# Questions of fit: a minibinder for a PadR regulator

The target is a PadR N-terminal domain-containing transcription regulator from Bacillales: MEVNPQFKKGVLELCCLFLIQKKDCYGYELANQVSKYIEVAEGAIYPVLRRLVKEEYCSTYLVESNEGPSRKYYQLSVKGEIYLNELISEWNNFTDSVAKLLTEGGSRK

The starting design is an 87-residue helical minibinder: MTKEDKKEFKKALIKARKLAAAEIENEDDLDRVNDALLWIILKGENLVRMVKKLYNIIKSAFKKEGLEISDEIKSLFAKALKLAKKN

Here is the predicted structure of the unmutated complex.
């Protein structure tokens, strides 16, 4: 049974923003951290990160390297901080509702 | 791997990334390529596996755009892989 693709994207947005709130991160670092908890294709977070930047929930900056490509870091914006708080609230409401159904809904008769 | 081998290993992959990045238009694929190379340089672990992963990321990106990986890029990866196996 497949999980709703829109649901997965919303969860990945929440996870990425939460991690970026703790400190500025680059993409592979985020993918690696998320994969410790959630089975998701490593490359799946890059479209999510691009959307977060496009919507101005994050900004990026480059840290130059003498021997390799510059490292692109994601930094949480004020708008992103507000959005993260909304996502956390929505997640809590959603999970509470599902938990209620799973514990009460099947035994109503 | 010797100090000279490490230098040649990094040089080969950096050049391969530069050549590949010049042809890849998809920004998400470019980010994946750059991050994967950074991980190899910064962590220095599982070099054989990570070199193969980087190659596959580039291969996938080229396939999406209807491109073929050049012999020069293949040769640079073969060199890097040979050096990684010495470790």
């Amino acid at each position: 049974m497949e999980v709703n693709p829109q649901f997965k994207k919303g969860v990945l947005e929440l996870c990425c923003l939460f991690l970026i709130q703790k400190k500025d991160c680059y993409g592979y670092e985020l993918a690696n951290q998320v994969s410790k908890y959630i089975e998701v294709a490593e490359g799946a977070i890059y479209p999510v990160l691009r959307r977060l930047v496009k919507e101005e929930y994050c900004s990026t900056y480059l840290v130059e390297s003498n021997e390799g490509p510059s490292r692109k870091y994601y930094q949480l914006s004020v708008k992103g901080e507000i959005y993260l708080n909304e996502l956390i609230s929505e997640w809590n409401n959603f999970t509470d509702s599902v938990a209620k159904l799973l514990t009460e809904g099947g035994s109503r008769k | 791997m010797t100090k000279e081998d490490k230098k040649e290993f990094k040089k080969a992959l950096i050049k391969a990334r530069k050549l590949a990045a010049a042809e890849i238009e998809n920004e998400d694929d470019l980010d994946r390529v750059n991050d994967a190379l950074l991980w190899i340089i910064l962590k220095g672990e599982n070099l054989v596996r990570m070199v193969k992963k980087l190659y596959n990321i580039i291969k996938s990106a080229f396939k999406k755009e209807g491109l073929e990986i050049s012999d020069e890029i293949k040769s640079l990866f073969a060199k890097a892989l040979k050096l990684a196996k010495k470790n």

The site on the target combines helical residues (G27, Y28, E42, G43, Y46, P47, R50), strand residues (R71, K72, Y74) and loop residues (Y26, S65, E67 to S70). All structures and binding effects here are computed rather than measured. Each mutant is made from the running best and compared with it.

## Around target Y46 and P69

Binder D28 rests against target Y46 and P47 and forms a salt bridge with R50. Would one expect the D28Y mutant to bind less well than the starting design?

Yes, weaker binding is expected. The mutant cannot be placed reliably on the target, but a neutral tyrosine cannot keep the salt bridge, which is a likely cause.

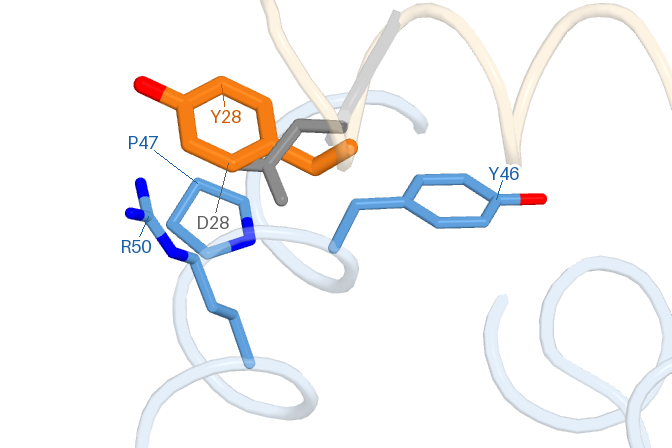
D28Y beside target Y46, P47 and R50, with the old side chain gray, the new one orange and target residues blue. Throughout, dashed lines are the polar contacts of just the one model drawn; the text goes by what most predictions agree on, which may be fewer bonds.

Binder R32 lies against target G43 and Y46. Is R32K a help, a hindrance, or neither?

A hindrance, by prediction, and the binding geometry is uncertain. Lysine keeps the positive charge, so charge alone seems insufficient here.

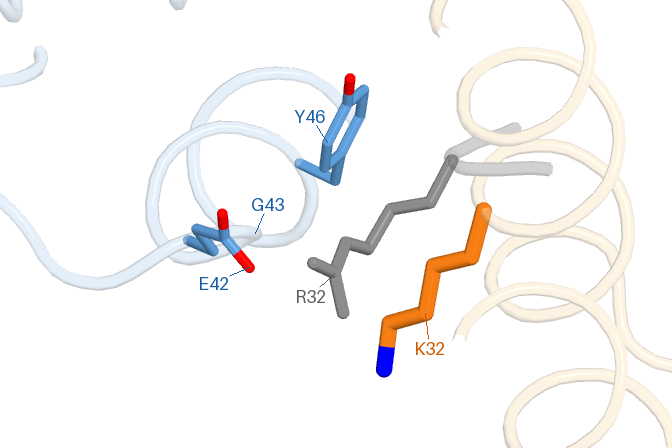
R32K beside target E42, G43 and Y46.

Does R32S, at the same contact with target G43 and Y46, strengthen or weaken the complex?

It is predicted to weaken it. No dependable structure emerges, though serine is probably too short to cover this surface.

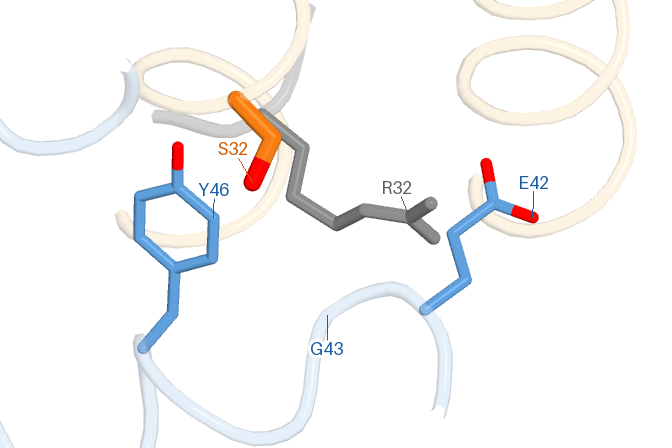
R32S beside target E42, G43 and Y46.

Binder R17 and N34 both touch target P69, while binder R32 meets target G43 and Y46. Is a mutant combining R17L, R32F and N34M a better binder than the running best?

No, they are predicted to be on par, so the starting design stays. The new contacts are uncertain, and a gain from one substitution could be hiding a loss from another.

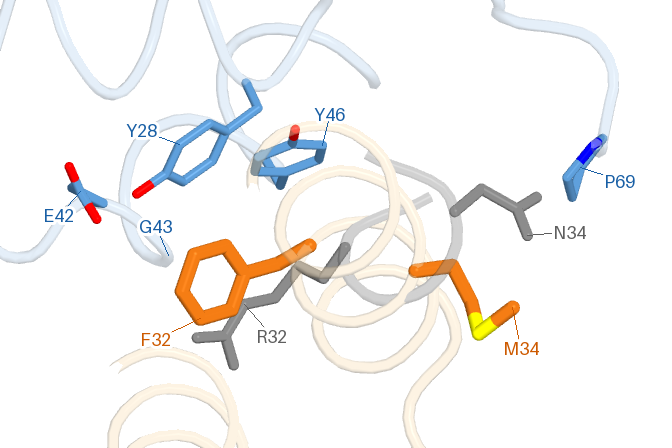
R32F and N34M with target Y28, E42, G43, Y46 and P69.

Is weaker binding expected from R32Y alone, which replaces the arginine lying on target G43 and Y46?

No, better binding is predicted, and R32Y is carried forward. The tyrosine keeps both contacts, reaches target Y28 and E42, and hydrogen bonds to that glutamate. A broad ring probably suits this patch because glycine, lacking a side chain, leaves room to lie close against the target's helix.

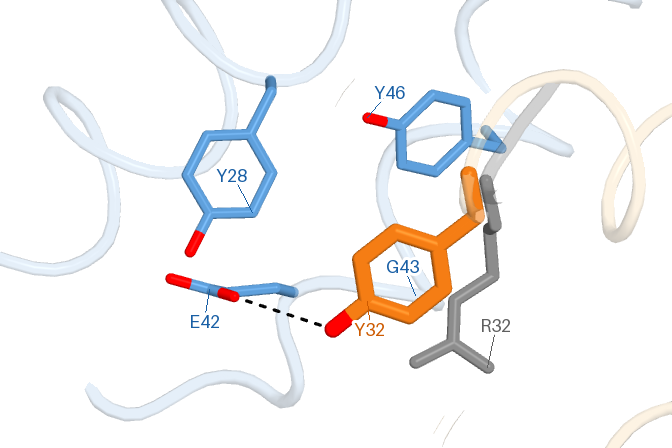
R32Y among target Y28, E42, G43 and Y46.

Binder Y32 now spans target Y28, E42, G43 and Y46. What is the verdict on Y32N: help, hindrance, or neither?

A large predicted hindrance. The model settles on no clear arrangement, but asparagine can also form hydrogen bonds, so the missing ring is the likelier explanation.

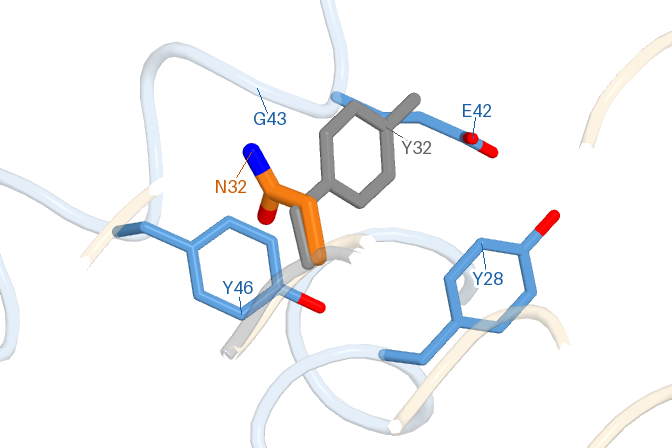
Y32N, laid onto the earlier design's pose, with target Y28, E42, G43 and Y46.

Binder N34 sits against target P69. Does N34E strengthen or weaken the complex?

It weakens the modelled complex greatly. A longer, charged side chain may fit poorly beside the proline, though there is no trustworthy structure to confirm this.

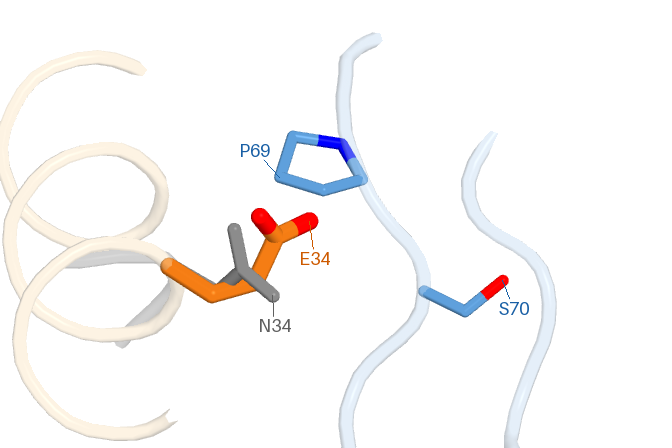
N34E beside target P69 and S70.

## Around target R71 and Y28

Binder L42 only grazes target R71. Is the L42E mutant a better binder than the running best?

Yes, it is predicted to be better, and it becomes the running best. The new glutamate forms a salt bridge with target R71, plausibly turning a marginal contact into a useful one. Nearby, binder L38 gains a backbone hydrogen bond to that arginine and binder W39 meets target Y26, while binder D35 loses its packing against target G27.

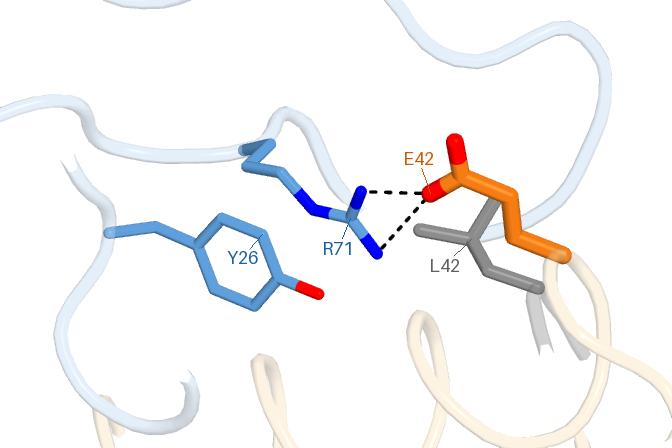
L42E beside target Y26 and R71.

Binder D31 touches target Y46 and pairs with K72; binder L38 contacts target P69 and R71; binder K53 hydrogen bonds to target Y28 and pairs with target E42. Would one expect D31A, L38I and K53I together to bind less well?

Yes, far weaker binding is expected. Binder A31 keeps only the Y46 contact, I38 adds target Y26 but loses the backbone hydrogen bond, and I53 has no stable partner. Losing two salt bridges is a plausible cause, although the substitutions cannot be judged separately.

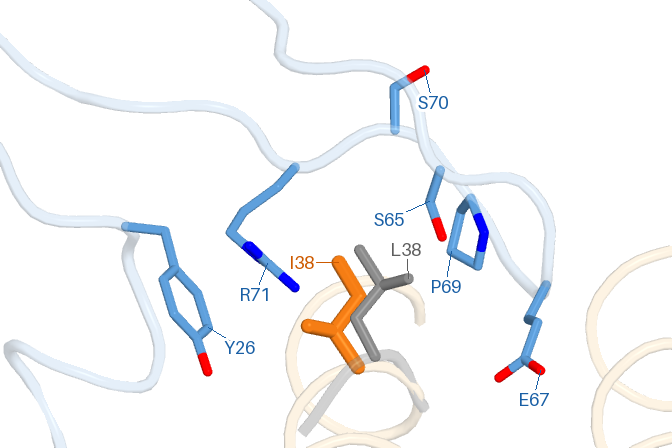
L38I with target Y26, P69, R71 and neighbouring loop residues.

Binder N34 touches target P69, and binder A36 just brushes target Y28. Between them, D35 hydrogen bonds to target Y46 and the backbone of target G27 and Y28. Do N34L, D35A and A36V together help, hinder, or neither?

They are predicted to hinder greatly, leaving the binder's position unresolved. Alanine cannot make the aspartate's hydrogen bonds, so D35A is a suspect, but this mutant does not isolate it.

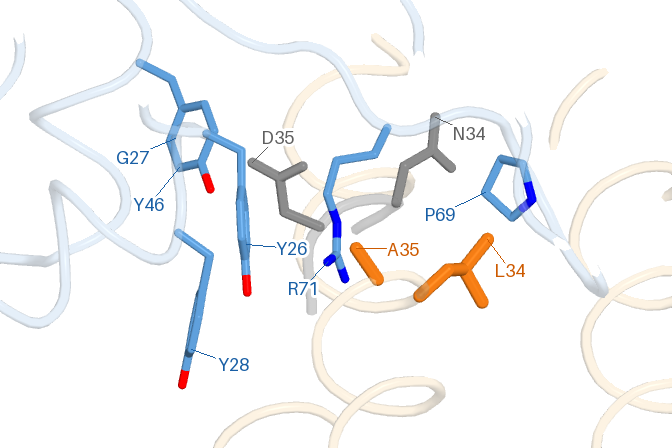
D35A and N34L, laid onto the earlier design's pose, near target G27, Y28, Y46 and P69.

Binder W39 leans on target Y26 and Y28. Does W39D strengthen or weaken the complex?

It strengthens the computed complex and is kept. The aspartate still touches target Y28, hydrogen bonds to Y26 and forms a salt bridge with R71. Binder D35 also gains a salt bridge and a backbone hydrogen bond to that arginine, while binder L38 loses its own backbone bond and binder I14 leaves target G68. Matching the arginine's charge appears to be worth more here than tryptophan's bulk.

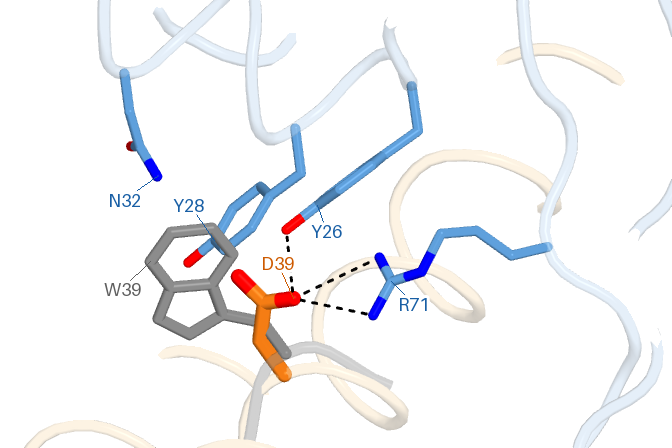
W39D with target Y26, Y28, N32 and R71.

## The target's E67 loop, its tyrosines and the periphery

Binder I14 touches target E67, binder L37 touches target P69, and binder K53 bonds with target Y28 and E42. Does combining I14R, L37I and K53M give a better binder?

No, a much poorer one is predicted. Binder R14 gains a salt bridge and a hydrogen bond with target E67, and binder I37 still meets the proline. However, binder M53 merely rests on target Y28, and binder D35 loses its backbone bond to target R71. Both mutants lacking K53 fare badly, which suggests that its polar contacts matter, though neither changes it alone.

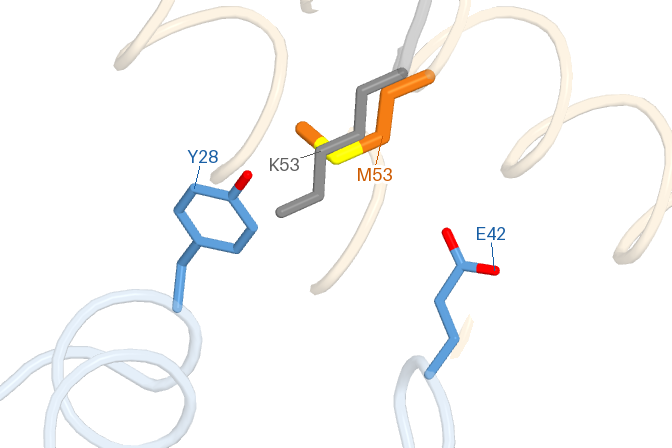
K53M beside target Y28 and E42.

Binder L38 nestles against target G68, P69 and R71. Is the L38N mutant expected to bind less well than the running best?

Yes, weaker binding is predicted. Asparagine adds hydrogen bonds to target S65 and the P69 backbone, but the G68 contact goes, as does binder D35's backbone bond to target R71. The new bonds may not repay the cost of removing water from a polar side chain.

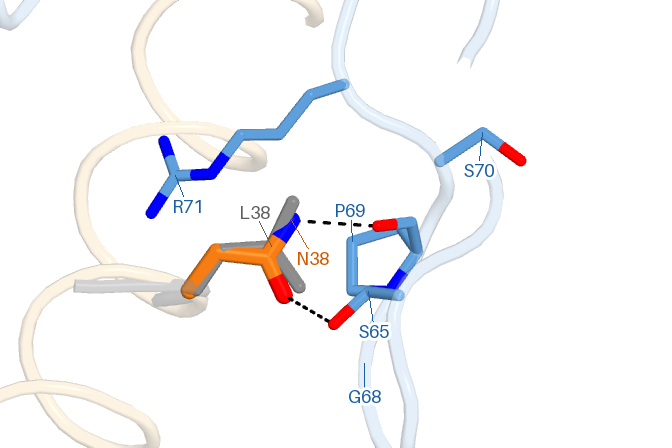
L38N with target S65, G68, P69, S70 and R71.

Binder S75, on helix 4, makes no lasting contact with the target. Is S75E a help, a hindrance, or neither?

Neither, really, in the prediction, and the running best stays. The glutamate finds no steady partner either, which probably explains the similar result.

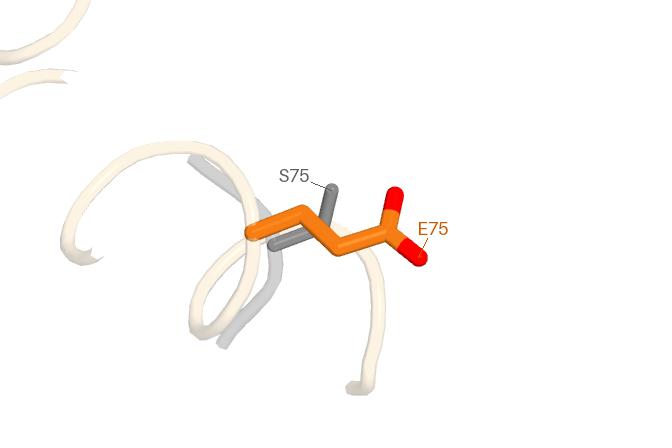
S75E, with no target residue close enough to be drawn.

Binder Y32 covers target Y28, E42, G43 and Y46, binder A36 scarcely reaches target Y28, and binder L37 meets target P69. Do Y32F, A36V and L37F together strengthen or weaken the complex?

They are predicted to strengthen it, and all three are carried forward. Binder F32 covers the same residues without the hydrogen bond, V36 settles against target Y28, and F37 stays on the proline. Binder M50 also reaches target Y28, and binder I41 replaces I14 against target E67. Fuller nonpolar packing is a likely reason, though no single substitution can take the credit.

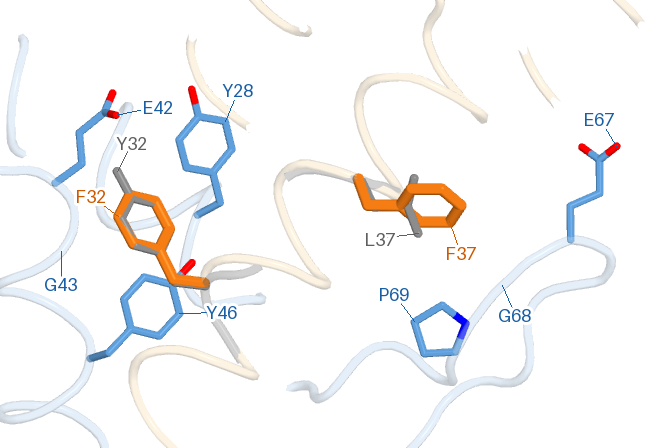
Y32F and L37F with target Y28, E42, G43, Y46 and E67 to P69.

Binder D28 pairs with target R50, binder F32 covers the patch around target G43, and binder D35 bonds to target G27, Y28, Y46 and R71. Is the mutant with D28A, F32Y and D35M a better binder than the running best?

No, it is predicted to be far poorer, and it cannot be placed on the target with confidence. Tyrosine has already served well at position 32, so removing the two aspartates is the more likely cause.

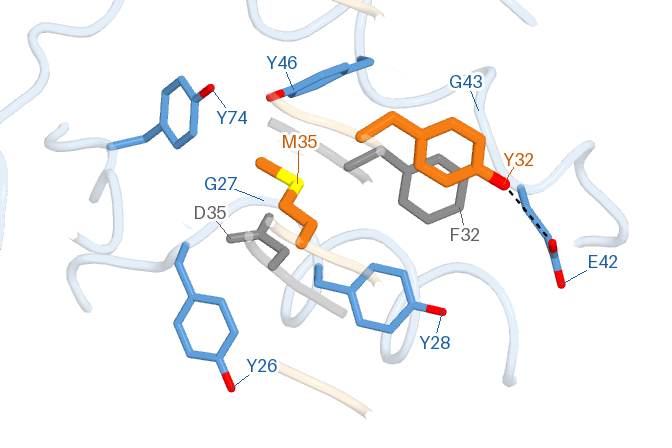
D35M and F32Y with target Y26, G27, Y28, E42, G43, Y46 and Y74.

## The whole interface

The best design overall carries R32F, A36V, L37F, W39D and L42E. It is predicted to bind far better than the start, with a confidently modelled interface.

Its sequence is: MTKEDKKEFKKALIKARKLAAAEIENEDDLDFVNDVFLDIIEKGENLVRMVKKLYNIIKSAFKKEGLEISDEIKSLFAKALKLAKKN

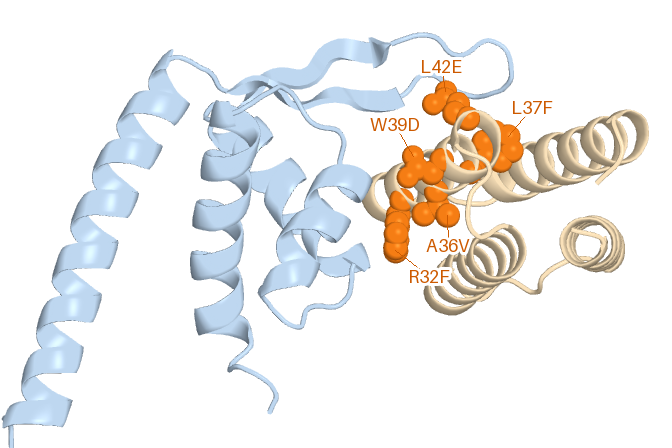
The final complex, with the target pale blue, the binder pale orange and side chains that differ from the start as orange spheres.

What does this target want from a binder?

The predictions favor an interface carried mainly by binder helix 2, with an aromatic ring at position 32 over target G43 and Y46, and acidic side chains at 39 and 42 facing target R71. They also favor nonpolar packing: leucine at 38 and, on evidence from a combined mutant, valine at 36 against target Y28 and phenylalanine at 37 against target P69.

They favor keeping binder D28 opposite target R50. Binder D31, D35 and K53 also appear worth preserving for their salt bridges and hydrogen bonds, although each is changed only alongside other residues. The choices to avoid, by prediction, are lysine or small polar residues at binder position 32, tyrosine at 28, glutamate at 34 and asparagine at 38.